# Nanobody mutations against a bacterial SnoaL-like protein

The nanobody covers a mixed surface on its target, a bacterial SnoaL-like domain-containing protein: several strands, part of a helix, a loop rich in glycine and proline, and the C-terminal tail.

Target sequence: MNTLEIANKLVALCKEGKFDEARVLYAPEAVSVEAGGPPGQSREAVGLAAIQAKGEWWTANHEVHSWQVAGPWPHDDRFIVGFKFDVTMKPTKQRFTMEEMALYTVKDGKIVREEFFYSMGQ

Starting nanobody: EVQLVESGGGLVQPGRSLTLSCAASGSISSLYVMGWYRQAPGKQRELVAAILRDSSYYADSVKGRFTISRDNAKNSIYLQMNSLRPEDTALYYCARILVRFFGKDYWGQGTQVTVSS

In silico complex, binder last:
């Protein structure tokens, strides 16, 4: 699959709420990068197992009320997708909107990198 | 490493007020939900109130009586407790909980609130 075919398949799966199934598009050594995080904690999850563990933690700790997926916006070996989630964080009962852009890099027909962009706030 | 230090607990009569304070040695930015939890003897710890930015949550049992607030300049959060009842008697904990990232949450040692005649 070329970059556009991967981007369209990712967006289609995400629109259906199949975020875990979208990981079939990832290379085993894919890297996920967060926009920020606690001081002294790496922003990178290296490898598909680490990316899946991060997703499992997120799903266990959040109730998703709705989501929106925008894009893709492809260029060369990369594409951007926008995500918006309305969620409640279970341990704190806090409800908030998560809005982010994700930049994906494709190599040899697989996603090798995802990088998230969002406001950290104050 | 982050430390959370609660203060302001004590023995009070029903119907009176107390203000709990929690001073943090680390950031209380929008990366974190700041919360007050309480545990009465023989019971499980329960969430009392939480704040993320300008959004607040209150347990039904305290809604209308308790107010959580944040002072970024003093790196502190507060719990104003009005119209106290005997069932509010508990050890009250301040907590800092990560919003978006898995990682370490931090808990204070707790401050005792006792509501008794």
């Amino acid at each position: 699959m070329n970059t556009l075919e991967i981007a369209n398949k990712l967006v289609a799966l995400c629109k259906e709420g199949k975020f875990d199934e979208a990981r079939v598009l990832y290379a085993p050594e894919a890297v996920s990068v967060e926009a920020g995080g606690p001081p002294g904690q790496s922003r990178e999850a290296v490898g598909l197992a680490a990316i899946q563990a991060k997703g499992e933690w997120w799903t266990a700790n959040h109730e998703v009320h709705s989501w929106q997926v925008a894009g893709p916006w492809p260029h060369d070996d990369r594409f951007i997708v926008g995500f918006k989630f309305d969620v409640t964080m279970k341990p704190t009962k806090q409800r908030f909107t998560m809005e982010e852009m994700a930049l994906y890099t494709v190599k040899d027909g697989k996603i090798v990198r995802e990088e998230f962009f969002y406001s950290m706030g104050q | 490493e982050v430390q959370l230090v609660e203060s302001g607990g004590g023995l009070v009569q029903p119907g009176r007020s107390l203000t709990l304070s929690c001073a943090a040695s680390g950031s209380i930015s929008s990366l974190y939900v700041m919360g007050w939890y309480r545990q009465a003897p023989g019971k499980q710890r329960e969430l009392v109130a939480a704040i993320l930015r300008d959004s607040s949550y209150y347990a039904d049992s305290v809604k209308g009586r308790f107010t959580i607030s944040r002072d970024n300049a003093k790196n502190s959060i507060y719990l104003q407790m009005n119209s106290l009842r005997p069932e509010d008697t508990a050890l009250y904990y301040c907590a800092r909980i990560l919003v978006r990232f898995f990682g370490k949450d931090y808990w204070g040692q707790g401050t005792q609130v006792t509501v008794s005649s």

All structures and binding effects here are computed, so read them as predictions, not measurements. Numbering is sequential along each chain and follows no antibody scheme. Mutations are always in the binder, and each variant is compared with the parent, the best design so far.

## I97H and R100I

In CDR3, Ile97 touches target Thr92, while Arg100 forms salt bridges with target Glu34 and Glu100. Is binding preserved with I97H and R100I?

Prediction: Yes, essentially preserved, and the parent stays. His97 adds target Met89, and Ile100 lies against target Met98, Tyr118 and Met120. New packing may offset the lost salt bridges.

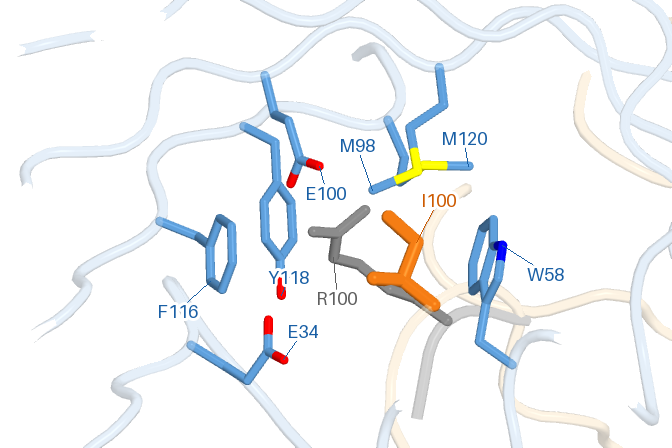
R100I, with the old side chain gray, the new one orange, and target residues including Glu34 and Glu100 blue. Dashes in these pictures mark polar contacts in a single prediction; the text goes by what most predictions agree on, which may be fewer bonds.

## L31Y and A50Q

Leu31 in CDR1 touches target Met120, and Ala50 in CDR2 hydrogen-bonds through its backbone to target Gln94. Do L31Y and A50Q improve binding?

Prediction: No, they make it worse. The variant cannot be placed reliably on the target. Either larger side chain could crowd the interface.

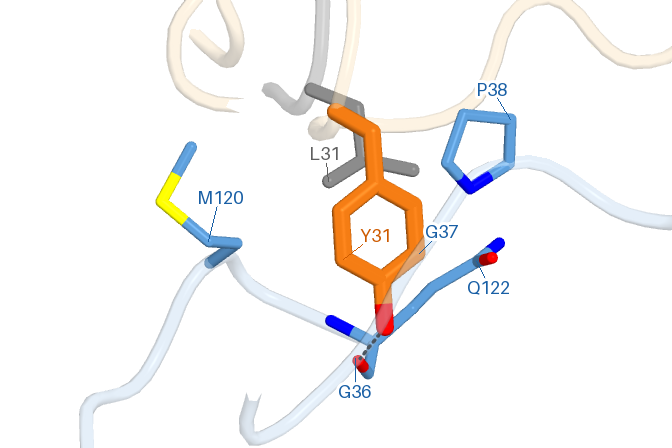
L31Y near target Pro38 and Met120.

## R100D

Binder Arg100 pairs with target Glu34 and Glu100. How does R100D compare with the parent in affinity?

Prediction: It falls short. No dependable binding geometry emerges, plausibly because the glutamates repel the negatively charged aspartate.

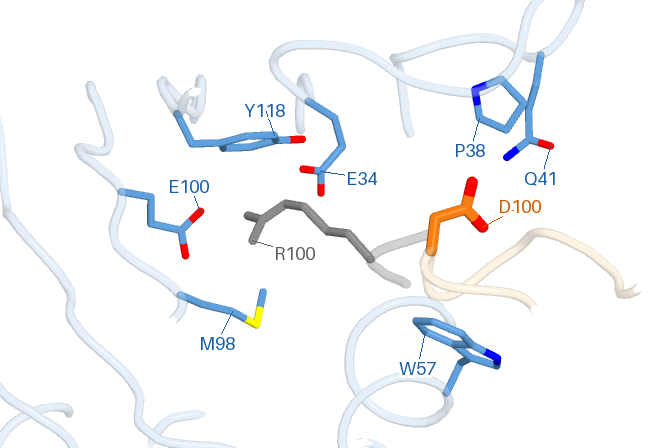
R100D laid onto the parent's pose, near target Glu34 and Glu100.

## S29T and Y57R

Ser29 in CDR1 has no stable contact, while Tyr57 in CDR2 rests on target Lys93. Does the variant with S29T and Y57R retain less affinity?

Prediction: Yes, it retains less. Its placement is uncertain. Arginine beside lysine may be repulsive, though neither mutation is tested alone.

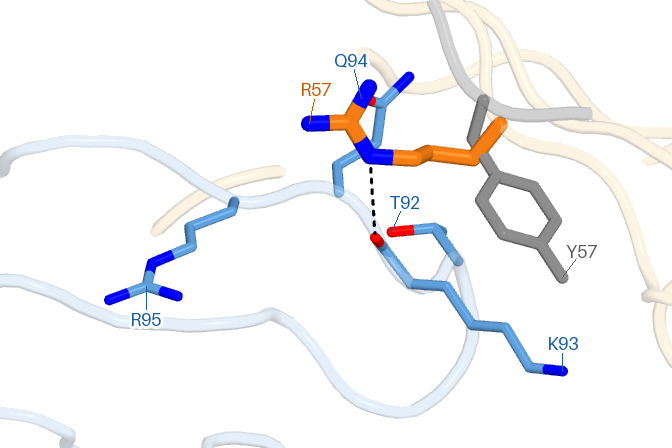
Y57R near target Lys93 and Arg95.

## Y57N and F101M

Tyr57 meets target Lys93, and Phe101 in CDR3 spans target Glu34, Gly36 to Pro38, Tyr118 and Met120. Would Y57N and F101M strengthen the grip?

Prediction: No, they weaken it. The modelled complex is unreliable, perhaps because removing the aromatic rings takes away broad packing surfaces.

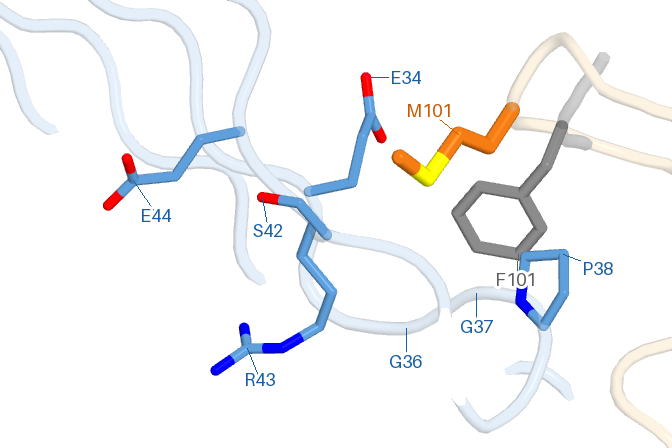
F101M near target Glu34, Gly37 and Pro38.

## A50S

Binder Ala50 sits against target Gln94 and can hydrogen-bond only through its backbone. Is binding preserved in the A50S variant?

Prediction: Preserved and greatly improved, making this the new parent. Ser50 keeps the backbone bond and adds hydrogen bonds to target Gln94 and the backbone of target Thr92. Binder Ser55 also bonds to Gln94, although Arg100 loses its bridge to target Glu34 in this model. The small hydroxyl probably satisfies nearby polar groups without crowding them.

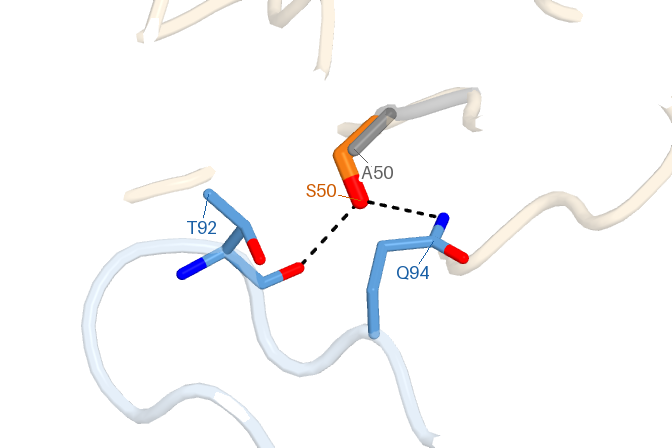
A50S beside target Thr92 and Gln94.

## L52D and F101H

Leu52 in CDR2 covers target Gln94 and Phe96, while Phe101 reaches the target's glycine-rich loop, Tyr118 and Met120. Do L52D and F101H improve binding?

Prediction: No, they make it worse. Asp52 loses Phe96, and His101 loses target Gly36, Tyr118 and Met120. Reduced nonpolar contact at either site could be responsible.

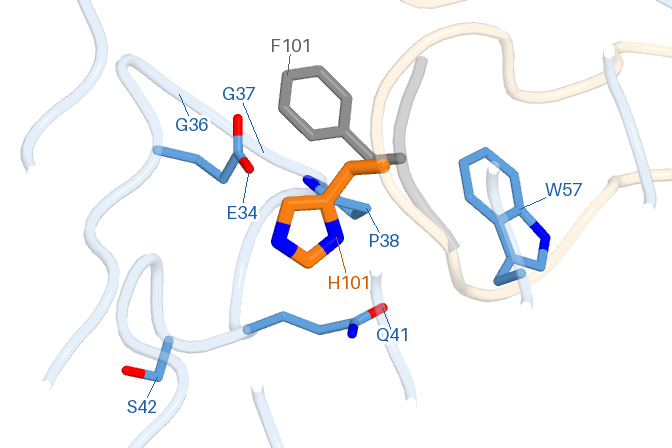
F101H near target Glu34, Gly37 and Pro38.

## S50A and Y57N

Ser50 bonds to target Thr92 and Gln94, and Tyr57 leans on the intervening Lys93. How does the variant with S50A and Y57N compare in affinity?

Prediction: It falls far short of the parent. Undoing the favorable serine probably explains part of the drop. Y57N likely contributes too, since this variant has no reliable pose and differs from the starting design only there.

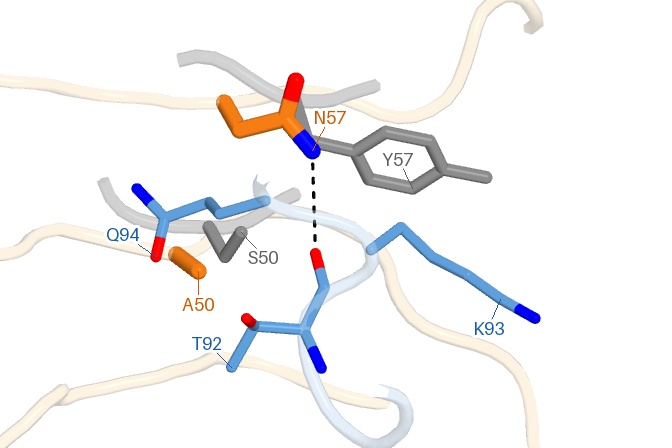
S50A and Y57N beside target Thr92, Lys93 and Gln94.

## S30G and D105T

Ser30 in CDR1 bonds to the target backbone at Met120 and Gln122, while Asp105 in CDR3 has no lasting contact. Do S30G and D105T leave less affinity?

Prediction: No, the variant holds more and becomes the parent. Gly30 only grazes Met120, and Thr105 finds no steady partner. Elsewhere, binder Leu31, Ile97 and Leu98 gain target Tyr118, Met89 and Gly37 respectively, while Phe101 sheds some packing. The loops may resettle, but neither mutation can be credited alone.

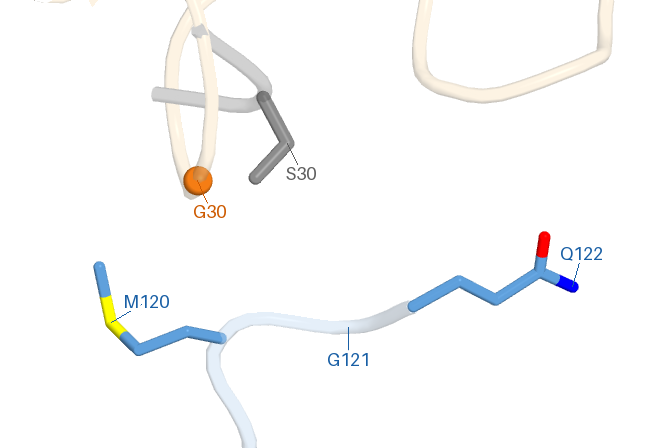
S30G beside target Met120, Gly121 and Gln122.

## L98R

Leu98 in CDR3 lies on target Gly37 and Pro38. Would L98R strengthen the grip?

Prediction: No, it weakens it. Arg98 keeps only Gly37, and binder Phe101 also loses Pro38. A charged side chain seems poorly suited to this uncharged stretch.

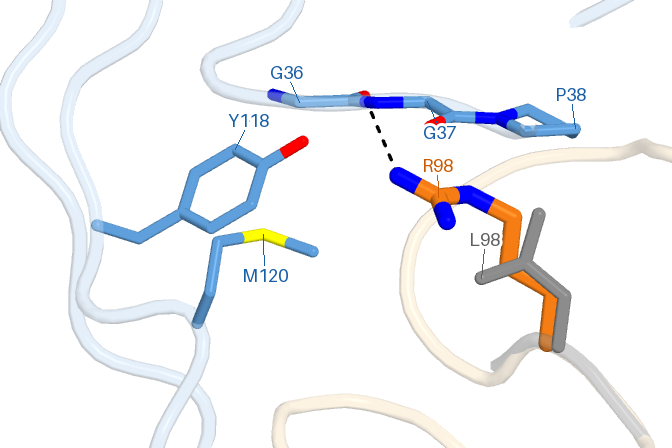
L98R near target Gly37 and Pro38.

## D54H and R100H

Asp54 in CDR2 has no steady partner, while Arg100 bridges target Glu34 and Glu100 in this parent. Is binding preserved with D54H and R100H?

Prediction: No, it is reduced. His54 remains unengaged, and His100 hydrogen-bonds to target Trp58 and Glu100. The shorter, mostly neutral histidine may not repay the lost salt bridges, though D54H could also matter.

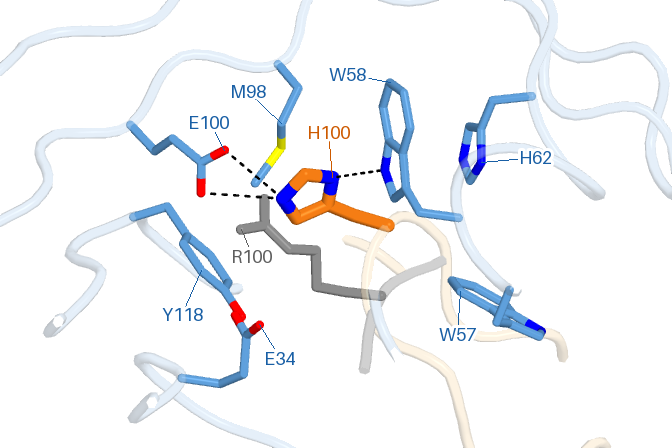
R100H near target Glu34, Trp58 and Glu100.

## I51P and D54W

In CDR2, Ile51 just brushes target Gln94, and Asp54 makes no stable contact. Do I51P and D54W improve binding?

Prediction: No, they make it much worse. No trustworthy pose emerges. Proline may distort the backbone between binder Ser50 and Leu52, or tryptophan may be too bulky.

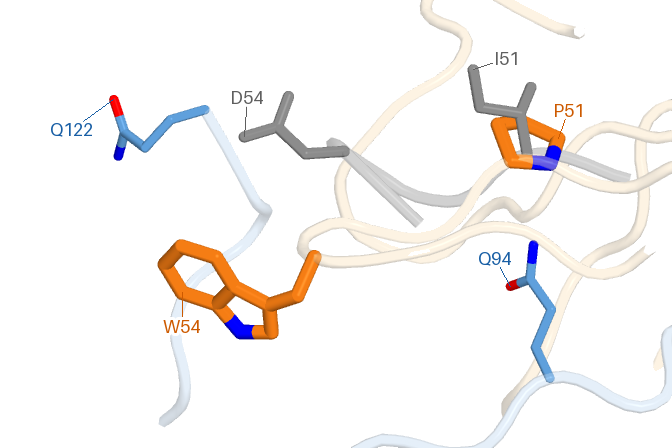
I51P and D54W with target Gln94 and Gln122.

## L52N and R53N

Leu52 contacts target Gln94 and Phe96, and its neighbor Arg53 touches target Gly121. How does the variant with L52N and R53N compare in affinity?

Prediction: It falls short of the parent. Asn52 bonds to Gln94 but leaves Phe96, and Asn53 scarcely reaches target Gln122. As with L52D, lost hydrophobic packing is a plausible cost.

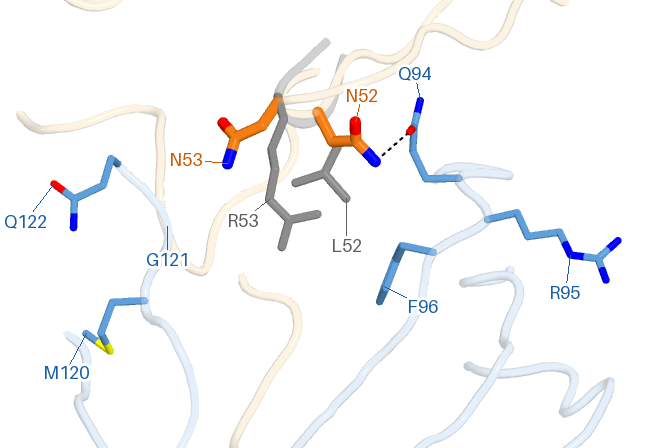
L52N and R53N near target Gln94, Phe96 and Gly121.

## R100Y

Binder Arg100 touches target Tyr118 and pairs with target Glu34 and Glu100. Does R100Y retain less affinity than the parent?

Prediction: Yes, it retains less. Tyr100 meets target Met98 and Tyr118 and bonds to the backbone of target Glu99. This apparently does not make up for the salt bridges and neighboring CDR3 contacts that disappear.

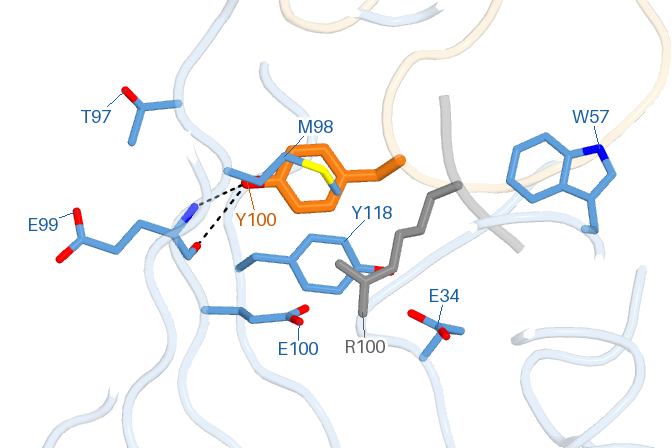
R100Y near target Met98, Glu99 and Tyr118.

## V33N and V99Q

Val33 in CDR1 touches target Thr92 and Gln94, and Val99 in CDR3 sits against target Met89 and Phe96. Would V33N and V99Q strengthen the grip?

Prediction: No, they weaken it sharply. Both keep those neighbors, and Asn33 even bonds to Thr92, but Gln99 loses a backbone bond to target His62. Burying polar amides in place of valines may cost more than the new bond returns.

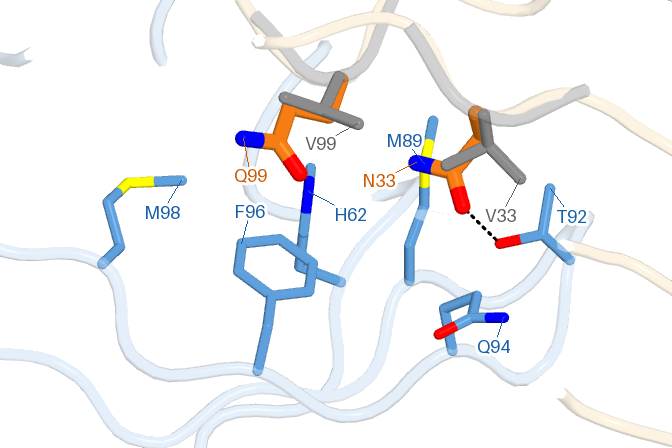
V33N and V99Q near target Met89, Thr92 and Phe96.

## I28T and L98W

Ile28 in CDR1 has no steady contact, while Leu98 rests on target Gly37 and Pro38. Is binding preserved with I28T and L98W?

Prediction: Preserved and improved, so both carry forward. Trp98 extends across target Gly37, Pro38 and Pro39, and binder Val2 and Ser27 also reach Pro39. Aromatic rings stack well on proline, which may explain the gain, although the unengaged Thr28 could act indirectly.

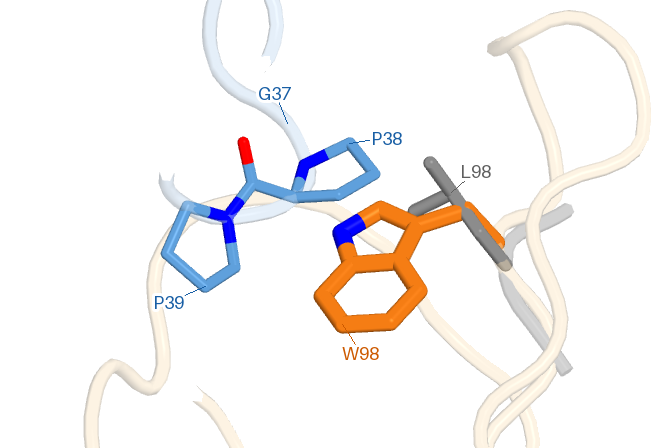
L98W beside target Gly37, Pro38 and Pro39.

## G30K and S50L

Gly30 skims target Gly36, Gly37 and Met120, while Ser50 bonds to target Thr92 and Gln94. Do G30K and S50L improve binding?

Prediction: No, they make it far worse. The binder finds no convincing position. Leucine lacks the hydroxyl and, like glutamine earlier, may overfill position 50. Lysine could add crowding of its own.

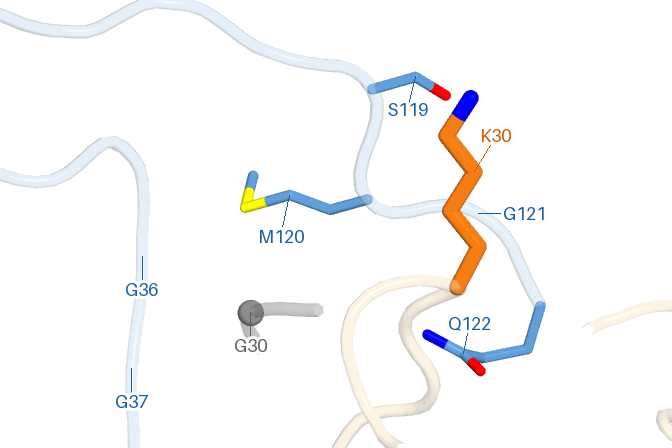
G30K laid onto the parent's pose, near target Gly36, Gly37 and Met120.

## Y32H

Tyr32 in CDR1 lies against target Gln122. How does Y32H compare with the parent in affinity?

Prediction: It falls short. His32 hardly reaches Gln122, and binder Ser50 loses its packing against target Thr92. The smaller ring probably covers the tail less well.

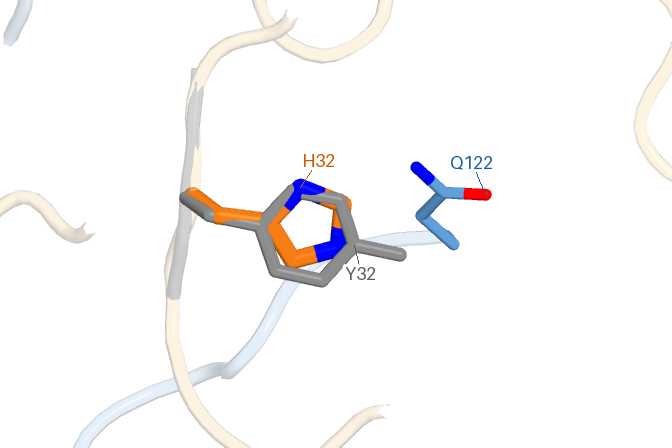
Y32H beside target Gln122.

## Y32H and F101N

Tyr32 touches target Gln122, and Phe101 now lies along the target loop from Glu34 to Arg43. Do Y32H and F101N together leave less affinity?

Prediction: No, it is about the same, and the parent stays. His32 has no stable contact, while Asn101 touches target Glu34 and hydrogen-bonds with target Gln41 and Ser42. Because Y32H alone ranks worse, F101N appears to compensate, perhaps through these bonds.

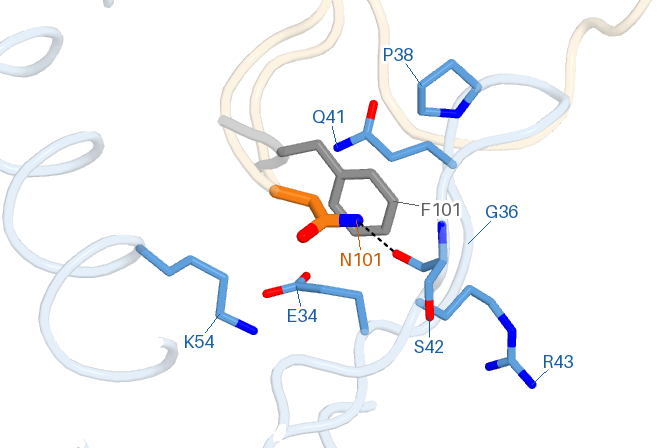
F101N near target Glu34, Gln41 and Ser42.

## The design with I28T, S30G, A50S, L98W and D105T

This is the best design of the series, predicted to bind far better than the start, with a confidently modelled interface.

Final nanobody: EVQLVESGGGLVQPGRSLTLSCAASGSTSGLYVMGWYRQAPGKQRELVASILRDSSYYADSVKGRFTISRDNAKNSIYLQMNSLRPEDTALYYCARIWVRFFGKTYWGQGTQVTVSS

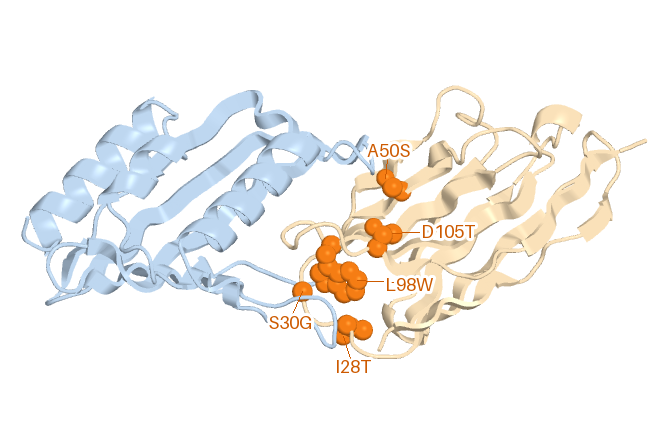
The final complex, with the target pale blue, the binder pale orange, and side chains that differ from the start as orange spheres.

## What this target wants from a binder

The predictions most clearly favor serine at binder position 50, a small hydrogen-bonding partner for target Thr92 and Gln94. Around it they favor hydrophobic or aromatic packing from binder Val33, Leu52, Tyr57 and Val99, although that evidence comes from paired mutations.

In CDR3, they favor Trp98 on the target's prolines and Arg100 beside its glutamates. Isoleucine at 100 keeps pace when paired with I97H, and position 101 appears to accept either phenylalanine or a hydrogen-bonding asparagine. Near the target's tail, they favor binder Tyr32 and, in company with Thr105, Gly30.

The predictions argue against aspartate or tyrosine at binder position 100, arginine at 98, and histidine at 32 on its own. With less certainty, they also discourage bulk at 50, proline at 51, and polar replacements for the side chains that cover target Lys93 and Phe96.